# Changes to a nanobody against ribosomal protein uL29

The target was uL29, a protein of the large ribosomal subunit from the archaeal family Sulfolobaceae.

Target sequence: MPLEVDELRKMDLKQLKERLNELEMQLLKLRVESRMGTLKNTASIKNTRKDIARILTVIGEKSKKEAKK

The site was a helical surface mixing hydrophobic and charged side chains. The binder was a 124-residue nanobody, numbered sequentially rather than by an antibody scheme.

Starting design: QVQLQESGGGLVQAGGSLRLSCTTSGRTFSISFVSWFRQAPGEEREFVGAITWRFGSTYYADSVKGRFTISRDNAKNTFYLQMNSLKTEDTAVYYCAAFGFSLRDNPEDDVDYWGQGTQVTVSS

All structures and outcomes here came from computed predictions, and none was measured.

At the start, the binder's CDR2 loop lay along the target from K17 to K29, and F33 of CDR1 rested against target L28 and R31. Framework residue F47 covered target V32 and M36, while CDR3 reached target R31, R35, R49 and nearby hydrophobic residues.

## Trial 1: G100A

G100A seemed to enhance predicted affinity and was carried forward. In CDR3, glycine and alanine both made a backbone hydrogen bond to target R31. The contacts did not explain the gain, though alanine may have steadied the loop.

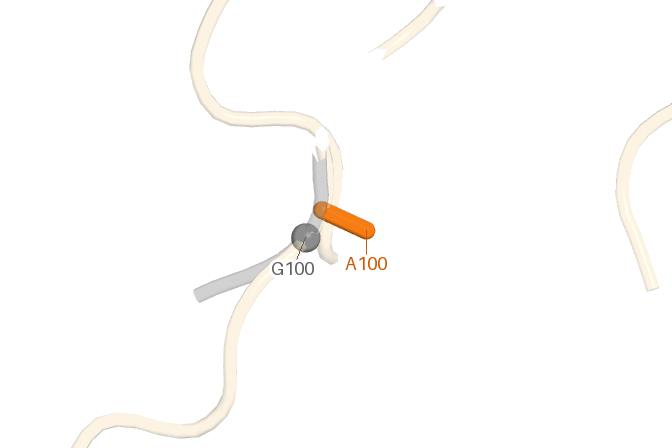
G100A is shown with no target residue near enough to draw; close-ups color the old side chain gray, the new one orange and target residues blue. Here and below, any dashes link polar atoms that lie close in one sampled model; the text goes by what most predictions agree on, which may be fewer bonds.

## Trial 2: F33A

With F33A adopted, the target was predicted to be held more tightly, and the change was kept. Alanine retained the contact with target L28 but gave up R31. Binder F99 gained target L28 and V32, and P107 reached target K46, while S57 and Y59 lost target M25 and L28, respectively. Removing the ring may have let CDR3 settle closer.

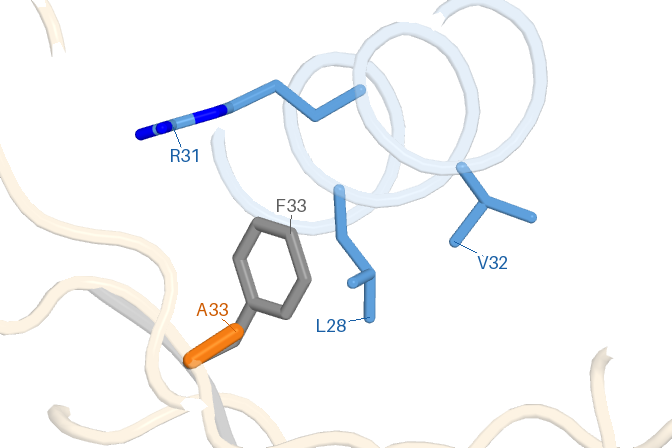
F33A is shown with target L28, R31 and V32.

## Trial 3: A33H

The binder bearing A33H underperformed the best design so far in the predictions, so alanine stayed. Both residues touched target L28, leaving no lost contact to blame. Since alanine beat both histidine and phenylalanine, this CDR1 position probably had little room for a ring.

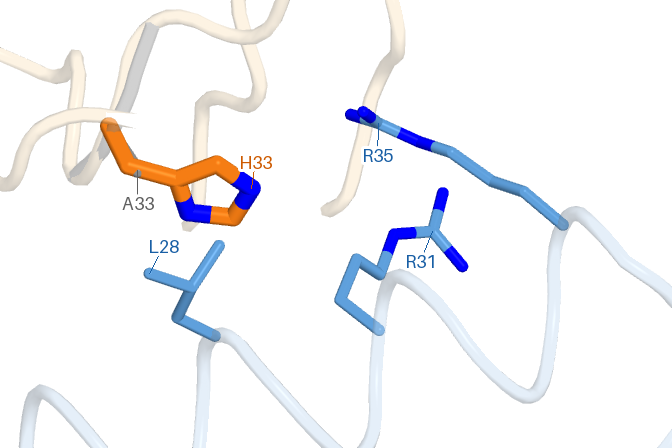
A33H is shown with target L28, R31 and R35.

## Trial 4: F101P

The binder bearing F101P was predicted to stick less well than the best design so far and was set aside. In CDR3, phenylalanine had lain against target R49, whereas proline only grazed R31 and R49. Binder A33 also lost target L28, and P107 lost target R49. Proline's small surface and constrained backbone may both have contributed.

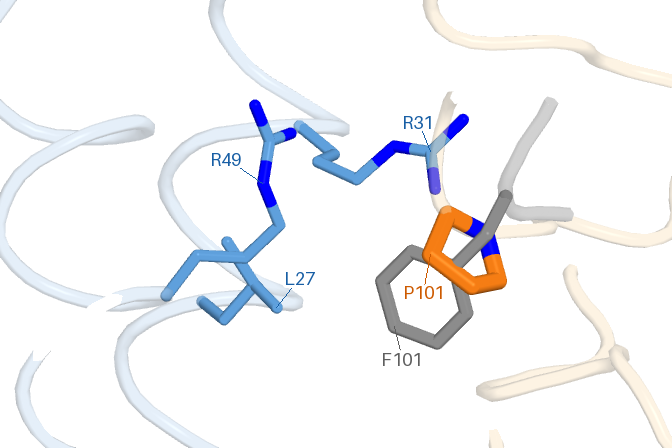
F101P is shown with target L27, R31 and R49.

## Trial 5: S57Y + D110W

As a result of S57Y + D110W, computed affinity fell sharply, and neither was kept. In CDR2, tyrosine exchanged serine's hydrogen bond to target N21 for contact with M25. In CDR3, tryptophan lay against target I45 and R49, but aspartate's salt bridge to R49 was gone. Added bulk apparently could not replace the polar pairings, though the changes were not tested separately.

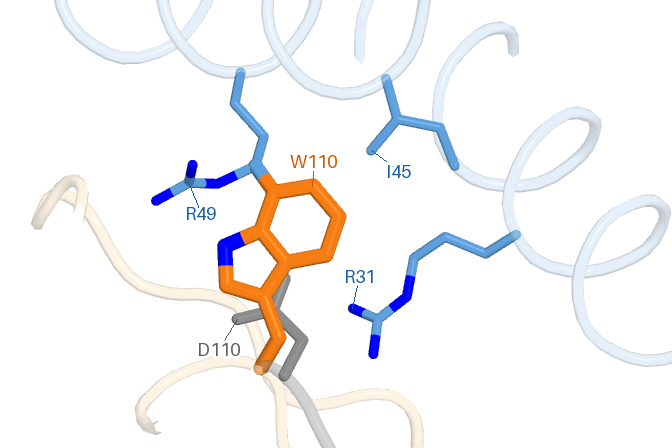
D110W is shown with target R31, I45 and R49.

## Trial 6: T52W + D112T

T52W + D112T probably impaired binding severely, according to the predictions, and both were dropped. T52 of CDR2 had touched target M25, and D112 of CDR3 had formed salt bridges with target R31 and R35. The variant could not be placed reliably, so its contacts were unknown. Crowding by tryptophan and loss of the negative charge were both plausible causes.

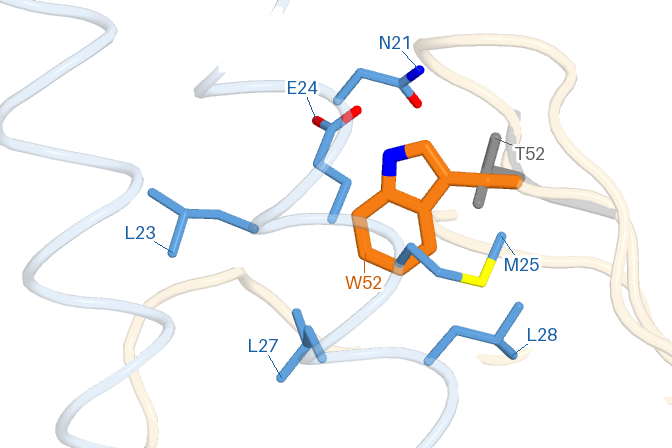
T52W, with the variant laid onto the earlier design's pose, is shown with target N21, L23, E24, M25, L27 and L28.

## Trial 7: S32R + D110T

S32R + D110T seemed to diminish predicted affinity greatly and was discarded. In CDR1, serine had brushed target R31, and arginine found no lasting partner. Binder T110 hydrogen-bonded to target R31 and touched R49, but lacked aspartate's salt bridge. Binder A33, F99 and A100 also lost their links to target L28, V32 and R31, respectively. As in trial 5, the missing charge was a possible cause, but it was not isolated.

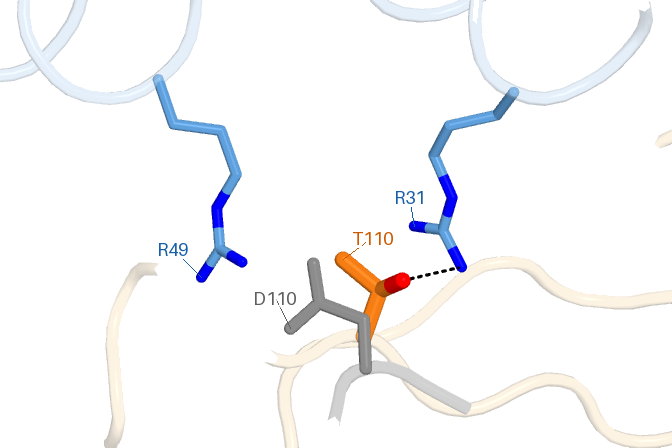
D110T is shown with target R31 and R49.

## Trial 8: R54H

Were R54H adopted, the target would be held far more weakly by prediction, so arginine stayed. This CDR2 arginine had lain along target L20 and E24 and formed a salt bridge with E24. Histidine touched and hydrogen-bonded to that glutamate, which binder T52 now also met, but the salt bridge and the L20 contact disappeared. Being shorter and mostly neutral, histidine probably could supply neither.

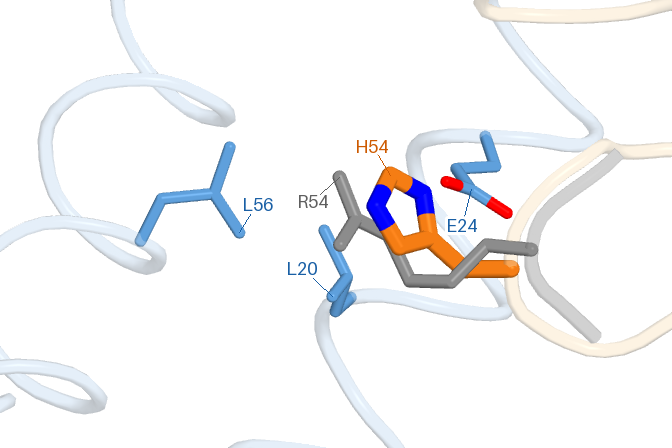
R54H is shown with target L20, E24 and L56.

## Trial 9: R54Y

The binder bearing R54Y fell far short of the best design so far in the predictions and was not kept. Tyrosine touched target E24 and made a backbone hydrogen bond to it, as did binder F55, and T52 also hydrogen-bonded there. These neutral interactions apparently could not make up for losing the salt bridge and target L20. Binder P107 also left target R49.

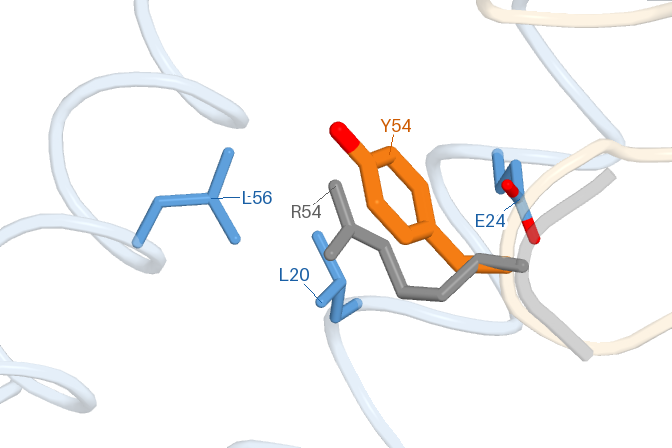
R54Y is shown with target L20, E24 and L56.

## Trial 10: S32L + F101I

The binder bearing S32L + F101I was predicted to stick better than the best design so far, and both changes were carried forward. Where serine had only skimmed target R31, leucine nestled against E24, L27 and L28. Isoleucine kept phenylalanine's contact with target R49 and added L27, although binder F99 lost target V32. Better hydrophobic coverage around target L27 was a likely reason, but neither change could be credited alone.

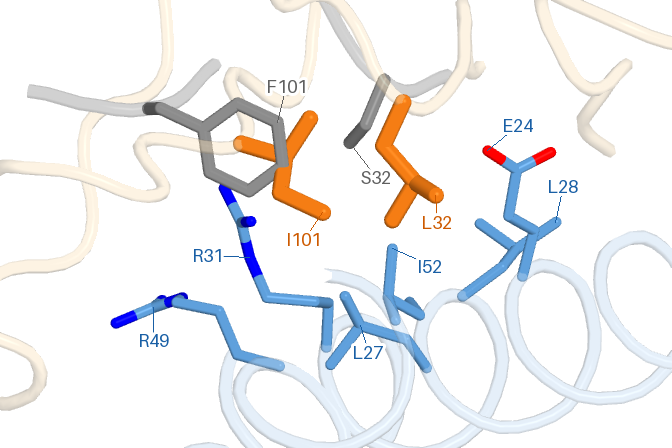
S32L + F101I is shown with target E24, L27, L28, R31, R49 and I52.

## Trial 11: L32W

As a result of L32W, modelled affinity decreased, and leucine stayed. Tryptophan retained target L27 and L28 but traded E24 for R31. Binder S57 gained target M25, while A33, Y59 and I101 lost target L28, M25 and L27, respectively. The larger ring may have pushed its neighbors off the helix.

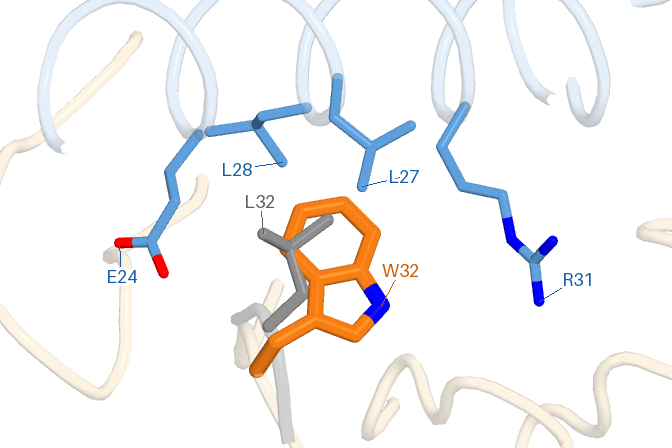
L32W is shown with target E24, L27, L28 and R31.

## Trial 12: S102W + V111K

S102W + V111K probably improved binding, as computed, and both CDR3 changes were kept. Serine had scarcely reached target R49, whereas tryptophan spread across R49, I52, A53 and L56. Lysine preserved valine's backbone hydrogen bond to target R31.

Binder F99 regained target V32, D105 gained a backbone hydrogen bond to target R49, and I101 lost target L27. Binder D110, which by then also had side-chain contact and a salt bridge with target R31, exchanged these for a backbone hydrogen bond. The broad ring plausibly suited this largely hydrophobic patch, but its effect was not separated from lysine's.

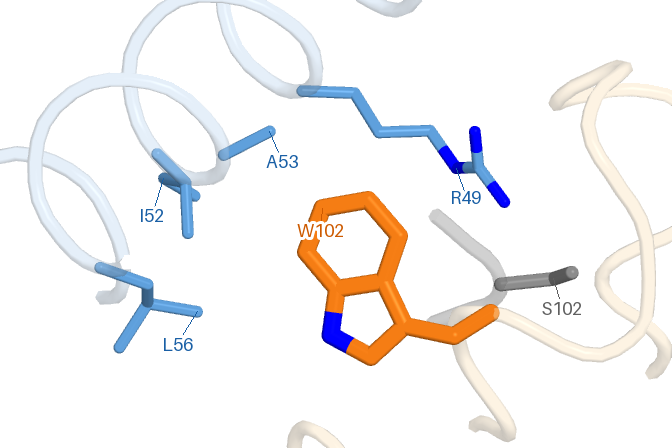
S102W is shown with target R49, I52, A53 and L56.

## Trial 13: R54Y

R54Y, tried on the updated design, seemed to diminish predicted affinity greatly and was dropped. A backbone hydrogen bond to target E24 replaced arginine's salt bridge and its contact with L20. Binder T52 gained target E24 and Y59 gained target L28, but F99 lost target V32 and W102 lost target R49 and I52. The disturbance thus appeared to extend into CDR3.

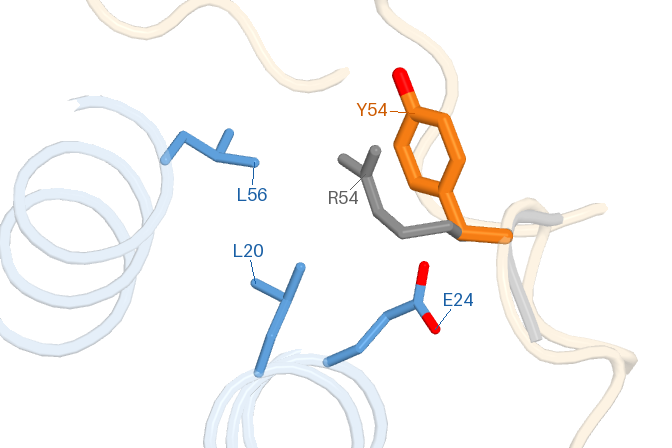
R54Y is shown with target L20, E24 and L56.

## Trial 14: A50L + Y59I

Were A50L + Y59I adopted, the target was expected to be held much more weakly, so neither was kept. Both CDR2 positions retained their partners: target L28 for position 50, and target M25 and K29 for position 59. Binder T52 and S57 gained target L28 and M25, respectively. However, binder W102 no longer lay against target R49, I52 and A53, despite a new backbone hydrogen bond to R49. The branched side chains may have shifted how the binder sat.

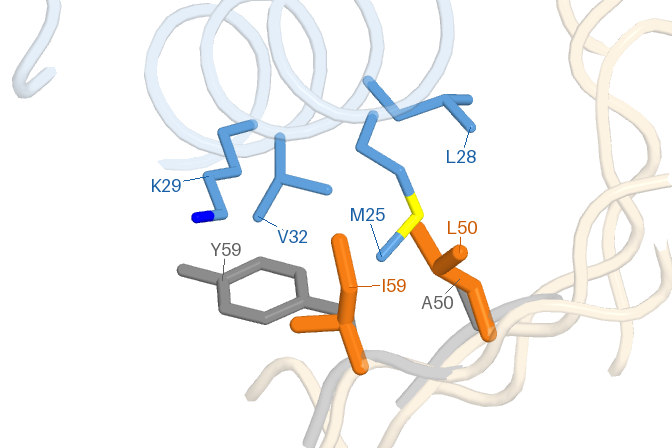
A50L + Y59I is shown with target M25, L28, K29 and V32.

## Trial 15: F99L

The binder bearing F99L was computed to underperform the best design so far, and phenylalanine stayed. Its ring had spanned target L28, R31 and V32, while leucine made only glancing contact with L28 and R31. Binder Y59 gained target L28, but D105 and P107 lost target R49, and P107 also lost K46. Leucine probably offered too little surface to seat CDR3.

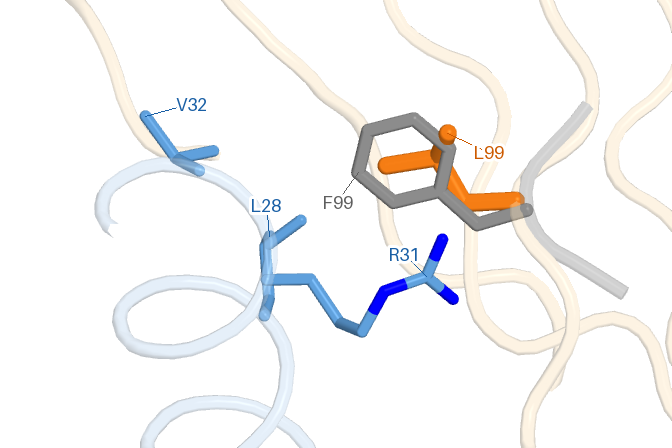
F99L is shown with target L28, R31 and V32.

## Trial 16: T52Y + F55Y

The binder bearing T52Y + F55Y was predicted to stick far worse than the best design so far and was discarded. In CDR2, T52 had lightly touched target M25 and L28, and F55 had covered target K17, L20 and N21. No dependable arrangement emerged for the variant. As in trial 6, a large ring at position 52 may have caused crowding, but both trials included another change.

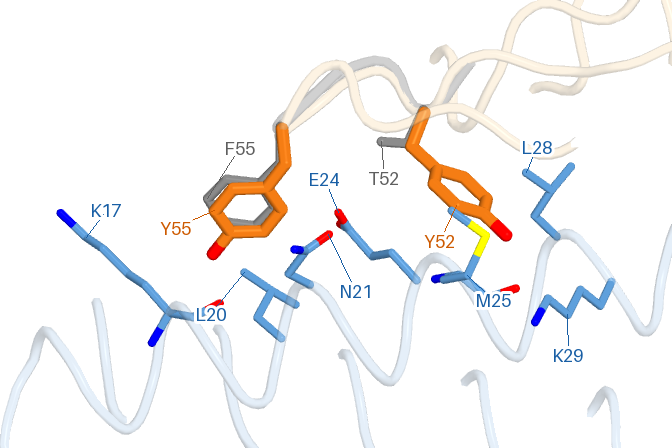
T52Y + F55Y, laid onto the earlier design's pose, is shown with target K17, L20, N21, E24, M25, L28 and K29.

## Trial 17: R54I

As a result of R54I, predicted affinity dropped steeply, and arginine stayed. Isoleucine touched target E24 and made a backbone hydrogen bond to it, but lost the salt bridge and L20. Binder T52 gained target E24 and M25, while F99 lost target V32 and W102 lost target R49 and I52. Like histidine and tyrosine, isoleucine presumably lacked the necessary charge and reach.

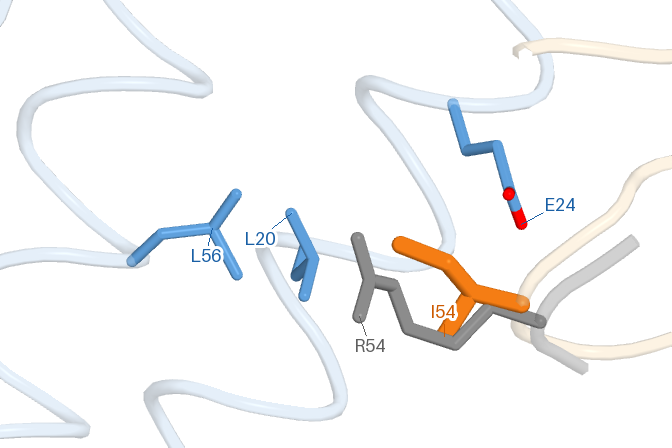
R54I is shown with target L20, E24 and L56.

## Trial 18: S35E + F55T

S35E + F55T probably impaired binding greatly, as modelled, and was not kept. In CDR1, glutamate firmed up serine's faint contact with target L28 and added a salt bridge to target R35. Threonine only grazed target N21, where phenylalanine had covered K17, L20 and N21. The hydrogen bond to target N21 passed from binder S57 to R54, and F99 lost target L28 and V32. The lost aromatic contacts may have outweighed the new salt bridge, with either change responsible.

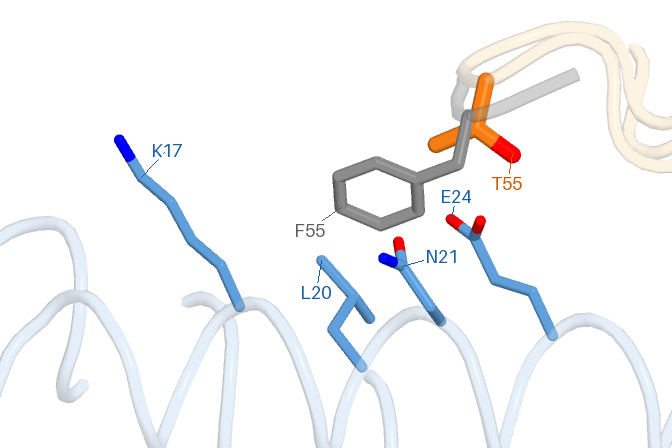
F55T is shown with target K17, L20, N21 and E24.

## Final design: S32L + F33A + G100A + F101I + S102W + V111K

The overall best design came from trial 12. It was predicted to bind far better than the start, and its interface was modelled with confidence.

Final sequence: QVQLQESGGGLVQAGGSLRLSCTTSGRTFSILAVSWFRQAPGEEREFVGAITWRFGSTYYADSVKGRFTISRDNAKNTFYLQMNSLKTEDTAVYYCAAFAIWLRDNPEDDKDYWGQGTQVTVSS

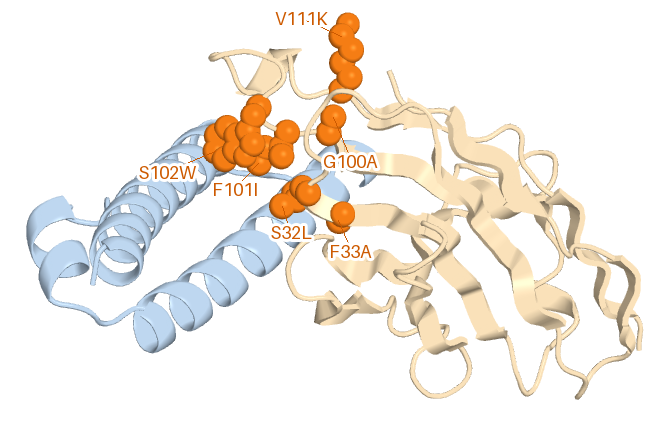
The whole final complex is shown with the target pale blue, the binder pale orange and side chains that differ from the start as orange spheres.

## What this target wants from a binder

The predictions favored matched charges around a hydrophobic center. The clearest preference was for binder R54 against target E24 and L20, since every replacement fared far worse. Acidic D110 and D112 on the binder complemented target R49, R31 and R35, although the evidence for them came from paired changes.

Around target L27, L28 and V32, the predictions favored a small residue at binder position 33, leucine over tryptophan at 32, and phenylalanine over leucine at 99. Alanine was preferred to glycine at 100. The best design also placed aromatic F55 against target K17, L20 and N21, and W102 across target R49, I52, A53 and L56, though neither was tested alone.

The predictions argued against removing those charges, putting a ring at binder position 33 or proline at 101 and, less certainly, adding bulk at 50 or 52. A new local contact was often not enough when established contacts elsewhere were lost.